User: The target is a Complex 1 LYR protein domain-containing protein from Chloropicon, possibly one domain of it: MASSTQVGHLFRQYMRAAQKFPDVNVREFLKRRGREEFRKHANETDGTKLKKIITEGEKSIAMIERTSLVYGIYAPKHPSVLMK

The starting binder is a nanobody: EVQLVESGGGLVQAGDSLRLSCTASGRFLIIFAMAWFRQAPGKEREFVSVIRMVDGKTDYADSVRGRFSISADSAKNTVYLQMNSLKPEDTAVYYCAVLRFPGRGPLRGEGDFDHWGQGTQVTVSS

Folding the sequences together gives this model.
């Protein structure tokens, strides 16, 4: 059964992962969006919804950690098209 | 699981405007970029516009630059496409696409995005 303690642990995990992201703009974006997403669910009590929140948050953490490692090694050498 | 819902399509006359929207929904969802692609009958899906949620930077296909404007609300995971001065050649199904994690591509190719909506039809009569 998912619980508020698990969500609190997940939030701390998420913030640690986001803090490691090498690009400052992405790092601050991930931190802001993370706080917003966890805040949306601060009063959630439904066990099924809490389980989904934890599952999706764990997926986000894993992807942040993988992406930050790859991003740090292979940072773009050219401005993206979005930066023209 | 991520679900994308496009809306705002319809039938209009050349010169008219339309505004499309797309909302990504999920229990814990952070979106790095959102984009619009379109597919006319018998053609391959083509890039229309993209916005980076991290800094609001935008890009457009040359065929729509100056006529279309993309915007977003990152907290709501919602993207908008304002389409002005519509032409019959803009007739297509318009698809919303998302990238959930930072990538390194130019964000103009189908392969740069990891989730897609079902599309909304835009028809421009002459």
């Amino acid at each position: 059964m998912a619980s508020s303690t698990q969500v609190g642990h997940l939030f701390r995990q998420y913030m640690r992962a986001a803090q490691k992201f090498p690009d400052v703009n992405v790092r601050e974006f991930l931190k802001r969006r993370g706080r917003e997403e966890f805040r949306k669910h601060a009063n959630e009590t439904d066990g099924t919804k809490l389980k989904k929140i934890i599952t999706e948050g764990e997926k986000s953490i894993a992807m942040i950690e993988r992406t930050s490692l790859v991003y740090g090694i292979y940072a773009p050498k050219h401005p993206s098209v979005l930066m023209k | 699981e991520v679900q994308l819902v496009e809306s705002g399509g319809g039938l209009v006359q050349a010169g008219d405007s339309l505004r499309l929207s797309c909302t990504a929904s999920g229990r814990f969802l952070i979106i790095f970029a959102m984009a619009w692609f379109r597919q006319a009958p018998g053609k391959e899906r083509e890039f229309v516009s993209v916005i980076r949620m991290v800094d609001g930077k935008t890009d457009y296909a040359d065929s729509v630059r100056g006529r279309f404007s993309i915007s977003a609300d990152s907290a709501k995971n919602t993207v908008y496409l304002q389409m002005n001065s519509l032409k019959p050649e803009d007739t297509a199904v318009y698809y919303c696409a998302v990238l959930r994690f930072p990538g390194r591509g130019p964000l103009r190719g189908e392969g740069d995005f990891d989730h897609w909506g079902q599309g909304t039809q835009v028809t421009v009569s002459s």

Where do they meet?

Reply: On a mostly helical surface. The binder's CDR1 loop lies against target Y14, F29, R33, E37 and F38, CDR2 meets target N25, V26 and F29, and CDR3 reaches target F21, M63 and T67. Numbering is sequential along each chain and follows no antibody scheme. Every structure and binding outcome here is computed, not measured.

User: What does the binder mutation I31V do?

Reply: I31, in CDR1, only grazes target F29. The mutation is predicted to be neutral, so the starting design remains the running best. Valine grazes F29 too, suggesting that the missing methyl group contributes little.

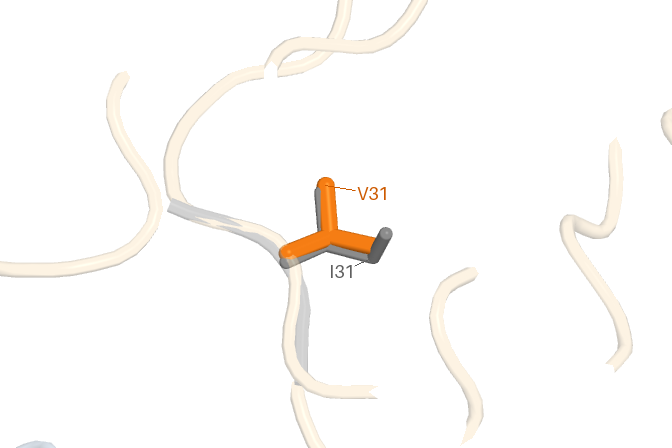
I31V is shown with the old side chain gray and the new one orange; target residues, blue in close-ups, are too distant to appear. Here and below, any dashes link polar atoms that lie close in one sampled model; the text goes by what most predictions agree on, which may be fewer bonds.

User: What about L29I with R52K?

Reply: Binder L29 hydrogen-bonds through its backbone to target R33 and E37, while binder R52 has no steady partner. The calculation has no preference. I29 keeps only the R33 bond, binder R27 loses its backbone bond to target H41, and the new lysine stays unengaged. The lost bonds seem dispensable.

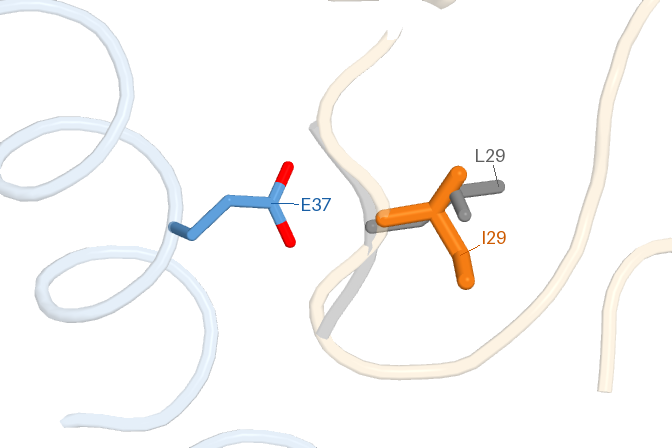
L29I is shown beside target E37.

User: And F28Y with D59R?

Reply: Binder F28 nestles among target Y14, E37, F38, E56, G57 and S60, while D59 in CDR2 brushes target V81. The pair is disfavored by the calculation. No reliable pose emerges, so contacts cannot explain it. An added hydroxyl might fit poorly in that enclosed spot, but either mutation could be responsible.

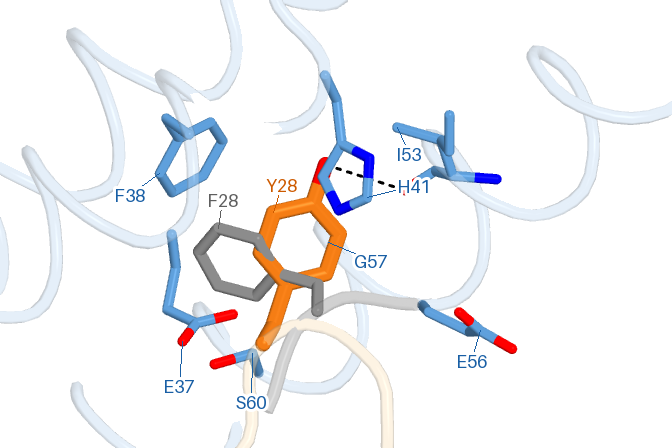
F28Y is shown among target E37, F38, H41, I53 and E56.

User: How does P106R fare?

Reply: P106, in CDR3, has no lasting contact with the target. The modelled interaction is essentially unchanged. Arginine finds no partner either, which probably accounts for the tolerance.

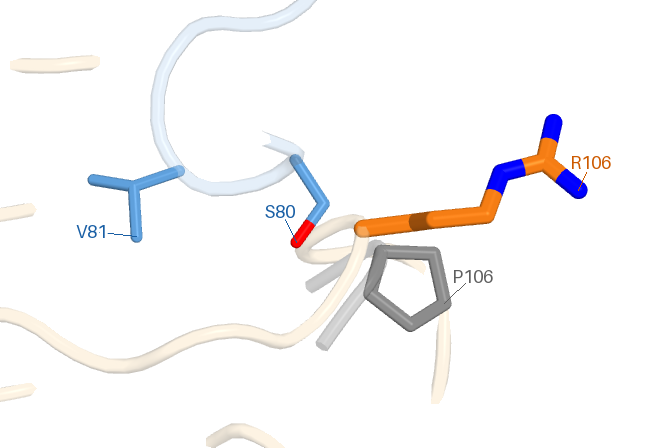
P106R is shown near target S80 and V81.

User: What happens with K57R?

Reply: K57, in CDR2, rests against target L82. The predicted effect is neutral. Arginine gives up that contact, while binder F32 gains one with target F29. The L82 contact may be worth little.

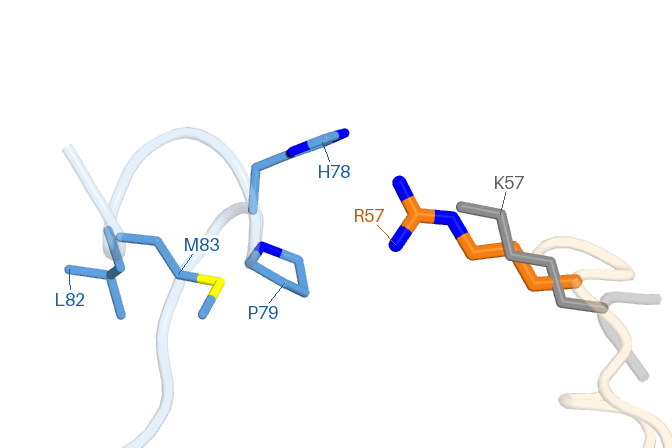
K57R is shown with target H78, P79, L82 and M83.

User: And T58F next door?

Reply: Binder T58 has no stable hold on the target. This variant is expected to bind about as well as the running best. The ring also goes unpartnered, and hydrophobic bulk presumably needs a surface to cover before it helps.

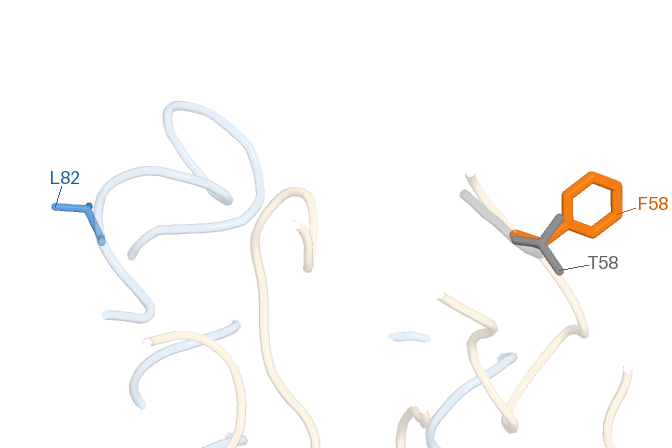
T58F is shown near target L82.

User: What does K57Y do?

Reply: It again replaces the lysine lying against target L82, and the calculation neither favors nor disfavors it. Tyrosine, like arginine, makes no steady contact, consistent with a peripheral position.

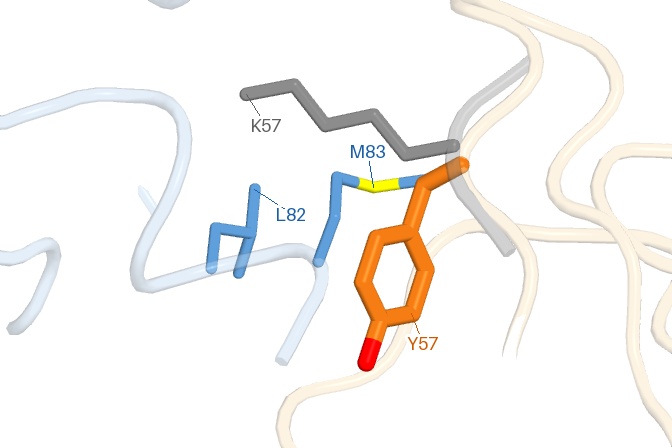
K57Y is shown with target L82 and M83.

User: What about F32H?

Reply: F32, in CDR1, lightly touches target V26. The modelled interaction gets weaker. Histidine holds no contact, and binder L29 loses its backbone bond to target E37. A nonpolar ring here may help seat the loop despite its slight direct contact.

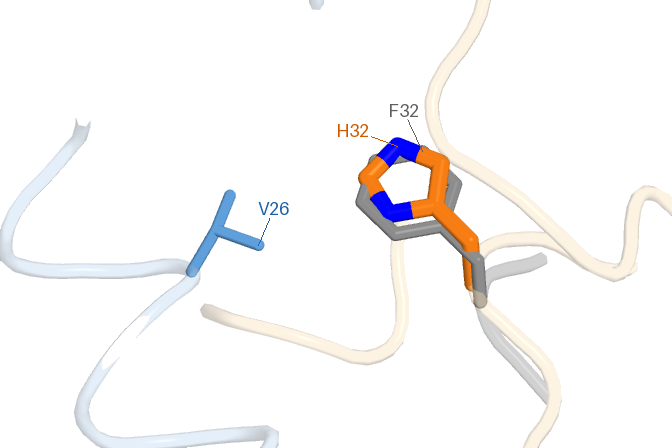
F32H is shown beside target V26.

User: And R108Y?

Reply: R108, in CDR3, has no regular target partner. The mutation is predicted to be deleterious. Tyrosine skims target S80 and binder F32 settles against target V26, but binder P102 loses target F21. That loss also accompanies the neutral I31V, so the contacts leave this outcome unexplained.

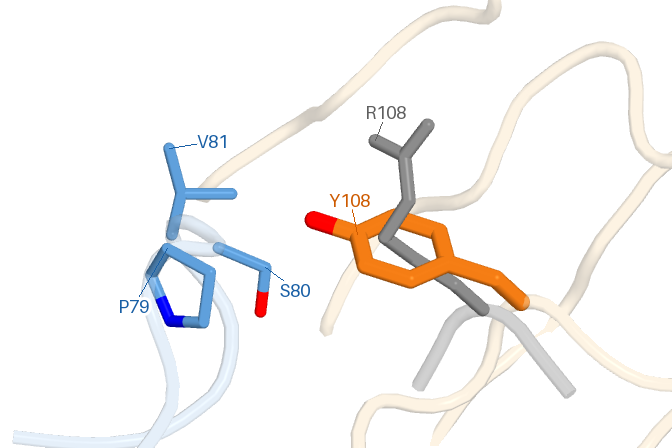
R108Y is shown near target P79, S80 and V81.

User: How do F28Q and I31W do together?

Reply: Binder F28 fills the site around target Y14, E37 and F38, while binder I31 just reaches target F29. The predicted effect is strongly negative, and the binder cannot be placed with confidence. Glutamine may sacrifice nonpolar packing, or tryptophan may crowd the loop; the two cannot be separated.

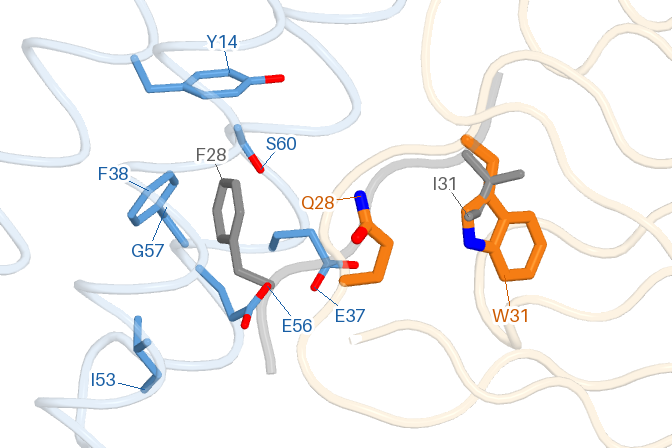
F28Q and I31W are shown with target Y14, E37, F38, I53 and E56.

User: What about I30V with K57M?

Reply: Binder I30 sits against target Y14, F29 and R33, and binder K57 against target L82. This variant is expected to be a weaker binder. Valine retains only R33, and methionine has no steady contact. Since other replacements at 57 are tolerated, the reduced packing at 30 is the likelier cause, though it is not isolated.

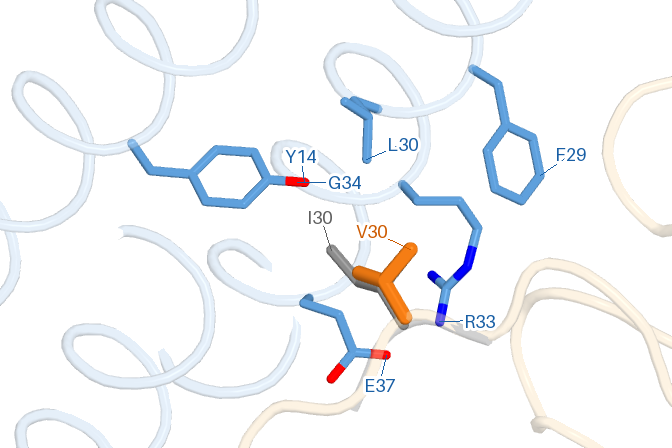
I30V is shown among target Y14, F29, L30 and R33.

User: And F28L with F101Y?

Reply: The running best is still the start, where F28 contacts target Y14, E37, F38, E56, G57 and S60, and F101 in CDR3 contacts target M63. The pair is favored by the calculation and becomes the running best. L28 keeps target E37, F38 and E56 and trades the others for H41 and I53. Y101 stays on M63, and binder F32 now meets target F29, L30 and M63. The smaller, branched leucine may let CDR1 settle more snugly, but neither mutation can take sole credit.

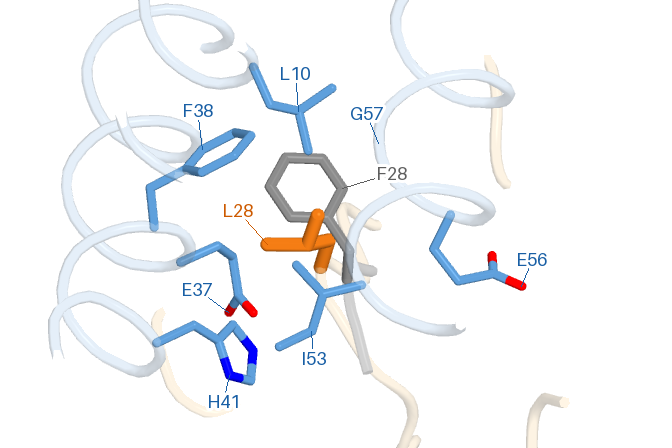
F28L is shown among target E37, F38, H41, I53 and E56.

User: What does R27I do on that background?

Reply: Binder R27 lies against target K52, putting two positive charges close together. The modelled interaction gets stronger, and the mutation is carried forward. I27 contacts target K52, I53 and E56, while binder F32 exchanges target M63 for V26. Isoleucine probably relieves the repulsion and covers I53 along with the nonpolar stems of its charged neighbors.

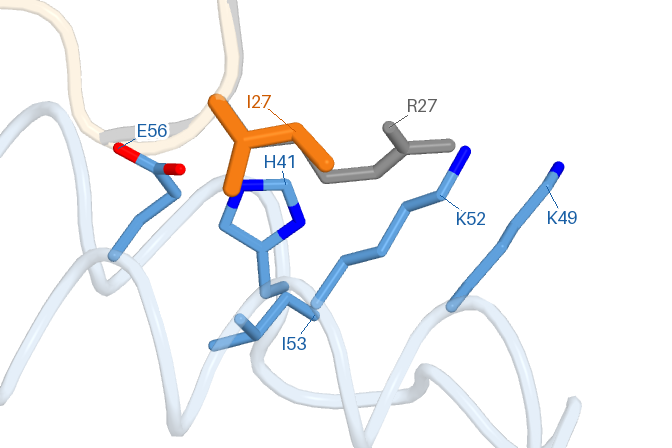
R27I is shown with target K49, K52, I53 and E56.

User: And D55N?

Reply: D55, in CDR2, makes no persistent target contact. The mutation is predicted to be beneficial and joins the running best. Asparagine has no partner either. Elsewhere, binder F32 returns from target V26 to M63, and binder R104 loses a hydrogen bond to the backbone of target Y74. Removing a charge might alter the loop's shape or electrostatics, but the contacts offer no clear explanation.

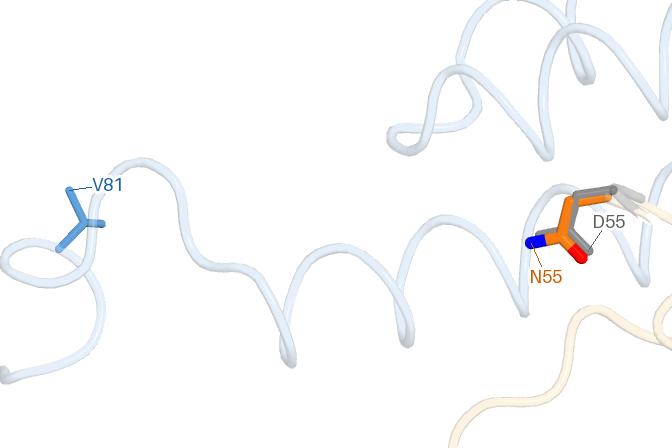
D55N is shown near target V81.

User: How about I27R with V54W?

Reply: Binder I27 covers target K52, I53 and E56, and V54 in CDR2 covers target N25, V26 and F29. The calculation strongly disfavors the pair. R27 keeps only K52, W54 has the same partners as valine, and binder F32 loses target M63. Restoring arginine likely undoes the earlier gain, and tryptophan may add strain.

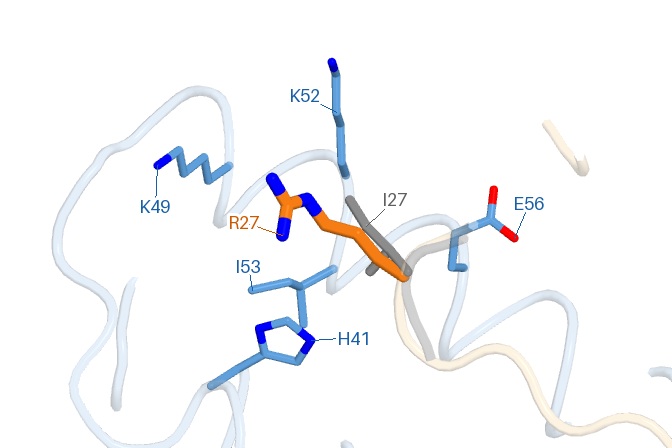
I27R is shown with target K49, K52, I53 and E56.

User: What does I30H do?

Reply: Binder I30 is tucked against target Y14, F29 and R33. The modelled interaction gets much weaker. Histidine hydrogen-bonds to target Y14 and S60 and lies against Y14 and L30, leaving F29 and R33. Binder L28 also loses target H41 and I53, and binder F32 loses target M63. The new bonds apparently cannot repay the cost of burying a polar ring and disturbing its neighbors.

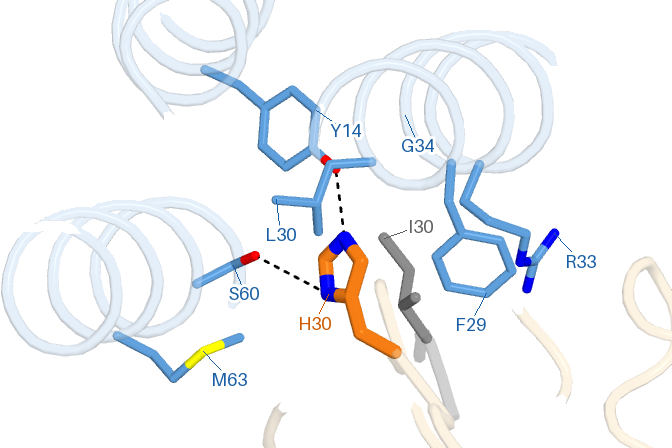
I30H is shown among target Y14, F29, L30, R33 and S60.

User: And I30V with R100K?

Reply: Binder I30 again starts on target Y14, F29 and R33, while R100 in CDR3 grazes target M63. The pair is predicted to be neutral and is not kept. V30 loses Y14 but holds F29 and R33, K100 still grazes M63, and binder R52 picks up target M83. Retaining F29 may be why valine is tolerated this time, although the background and accompanying mutation also differ.

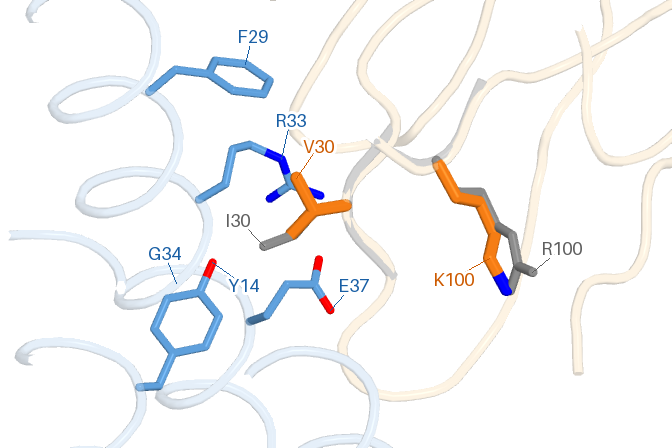
The I30V, R100K variant is shown around target Y14, F29, R33 and E37.

User: What about L28F with Y101F?

Reply: Binder L28 now touches target E37, F38, H41 and I53, and binder Y101 touches target M63. The predicted effect is negative. F28 shifts back toward target Y14, E56, G57 and S60, keeping E37 but leaving F38, H41 and I53, while F101 stays on M63. The larger contact change points to position 28, though the two positions again change together.

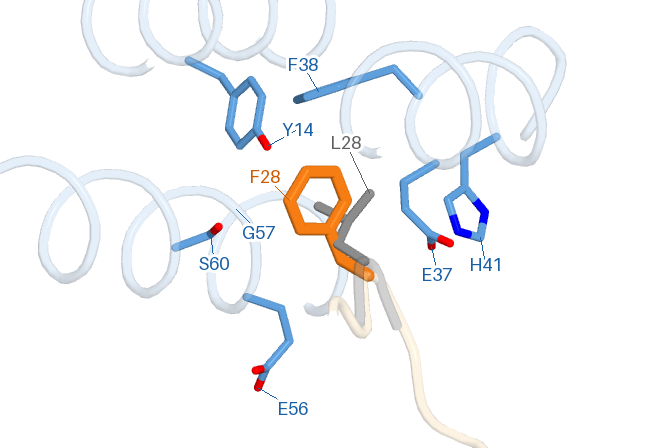
L28F is shown among target Y14, E37, F38, H41, E56 and S60.

User: And L29M with F32D?

Reply: Binder L29 bonds through its backbone to target R33, and binder F32 lies on target F29, L30 and M63. This variant is expected to be a far weaker binder. M29 keeps that bond and adds one to target E37, but D32 has no steady contact. Binder L28 and I30 lose some of their partners, despite gains that include a salt bridge from binder R100 to target E56. Replacing a ring with a charge beside a hydrophobic patch is the likely cost, in line with F32H.

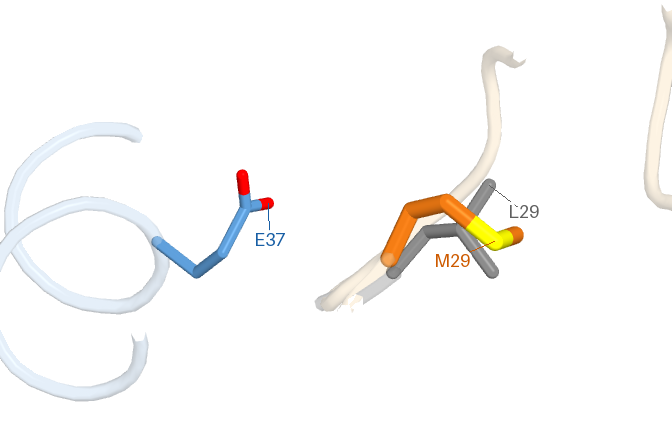
L29M is shown beside target E37.

User: Which design comes out best overall?

Reply: The one carrying R27I, F28L, D55N and F101Y, which has a confidently modelled interface and is expected to be a much stronger binder than the start: EVQLVESGGGLVQAGDSLRLSCTASGILLIIFAMAWFRQAPGKEREFVSVIRMVNGKTDYADSVRGRFSISADSAKNTVYLQMNSLKPEDTAVYYCAVLRYPGRGPLRGEGDFDHWGQGTQVTVSS

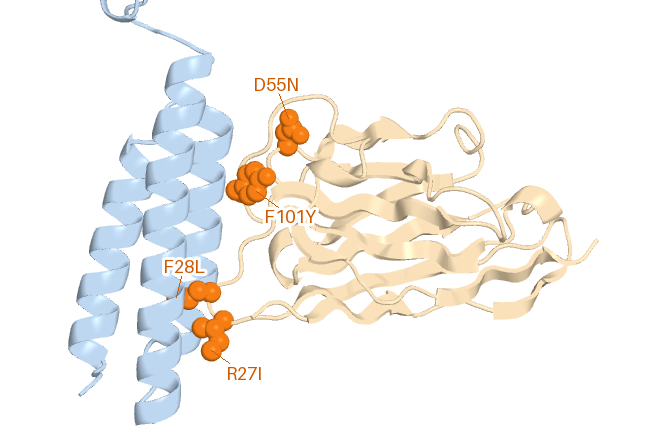
The whole final complex is shown with the target pale blue, the binder pale orange and the side chains that differ from the start as orange spheres.

User: What does this target want from a binder?

Reply: The predictions favor a hydrophobic CDR1 with well-fitted side chains. That means isoleucine at 27 against target K52, I53 and E56; leucine at 28 against target F38, H41 and I53; isoleucine at 30 against target Y14, F29 and R33; and phenylalanine at 32 over target F29, L30 and M63. The preference for binder L28 is seen only together with Y101, which rests on target M63.

Around this core, binder M53 and V54 cover target F29, binder P102 meets target F21, V26 and T67, and binder R104 lies on target Y71 and Y74. Binder L29 and framework residues S74 and N77 hydrogen-bond to target R33. The calculation also prefers asparagine to aspartate at binder position 55, for unclear reasons, and is indifferent to the single mutations tried at 31, 57, 58 and 106.

The predictions argue against a positive charge at binder position 27, polar or charged side chains at 30 and 32, and tyrosine at 108. Aromatic or polar residues at 28 and tryptophan at 31 or 54 are also suspect, though that evidence comes only from paired mutations. Extra hydrogen bonds or salt bridges are not expected to make up for disrupted nonpolar packing in CDR1.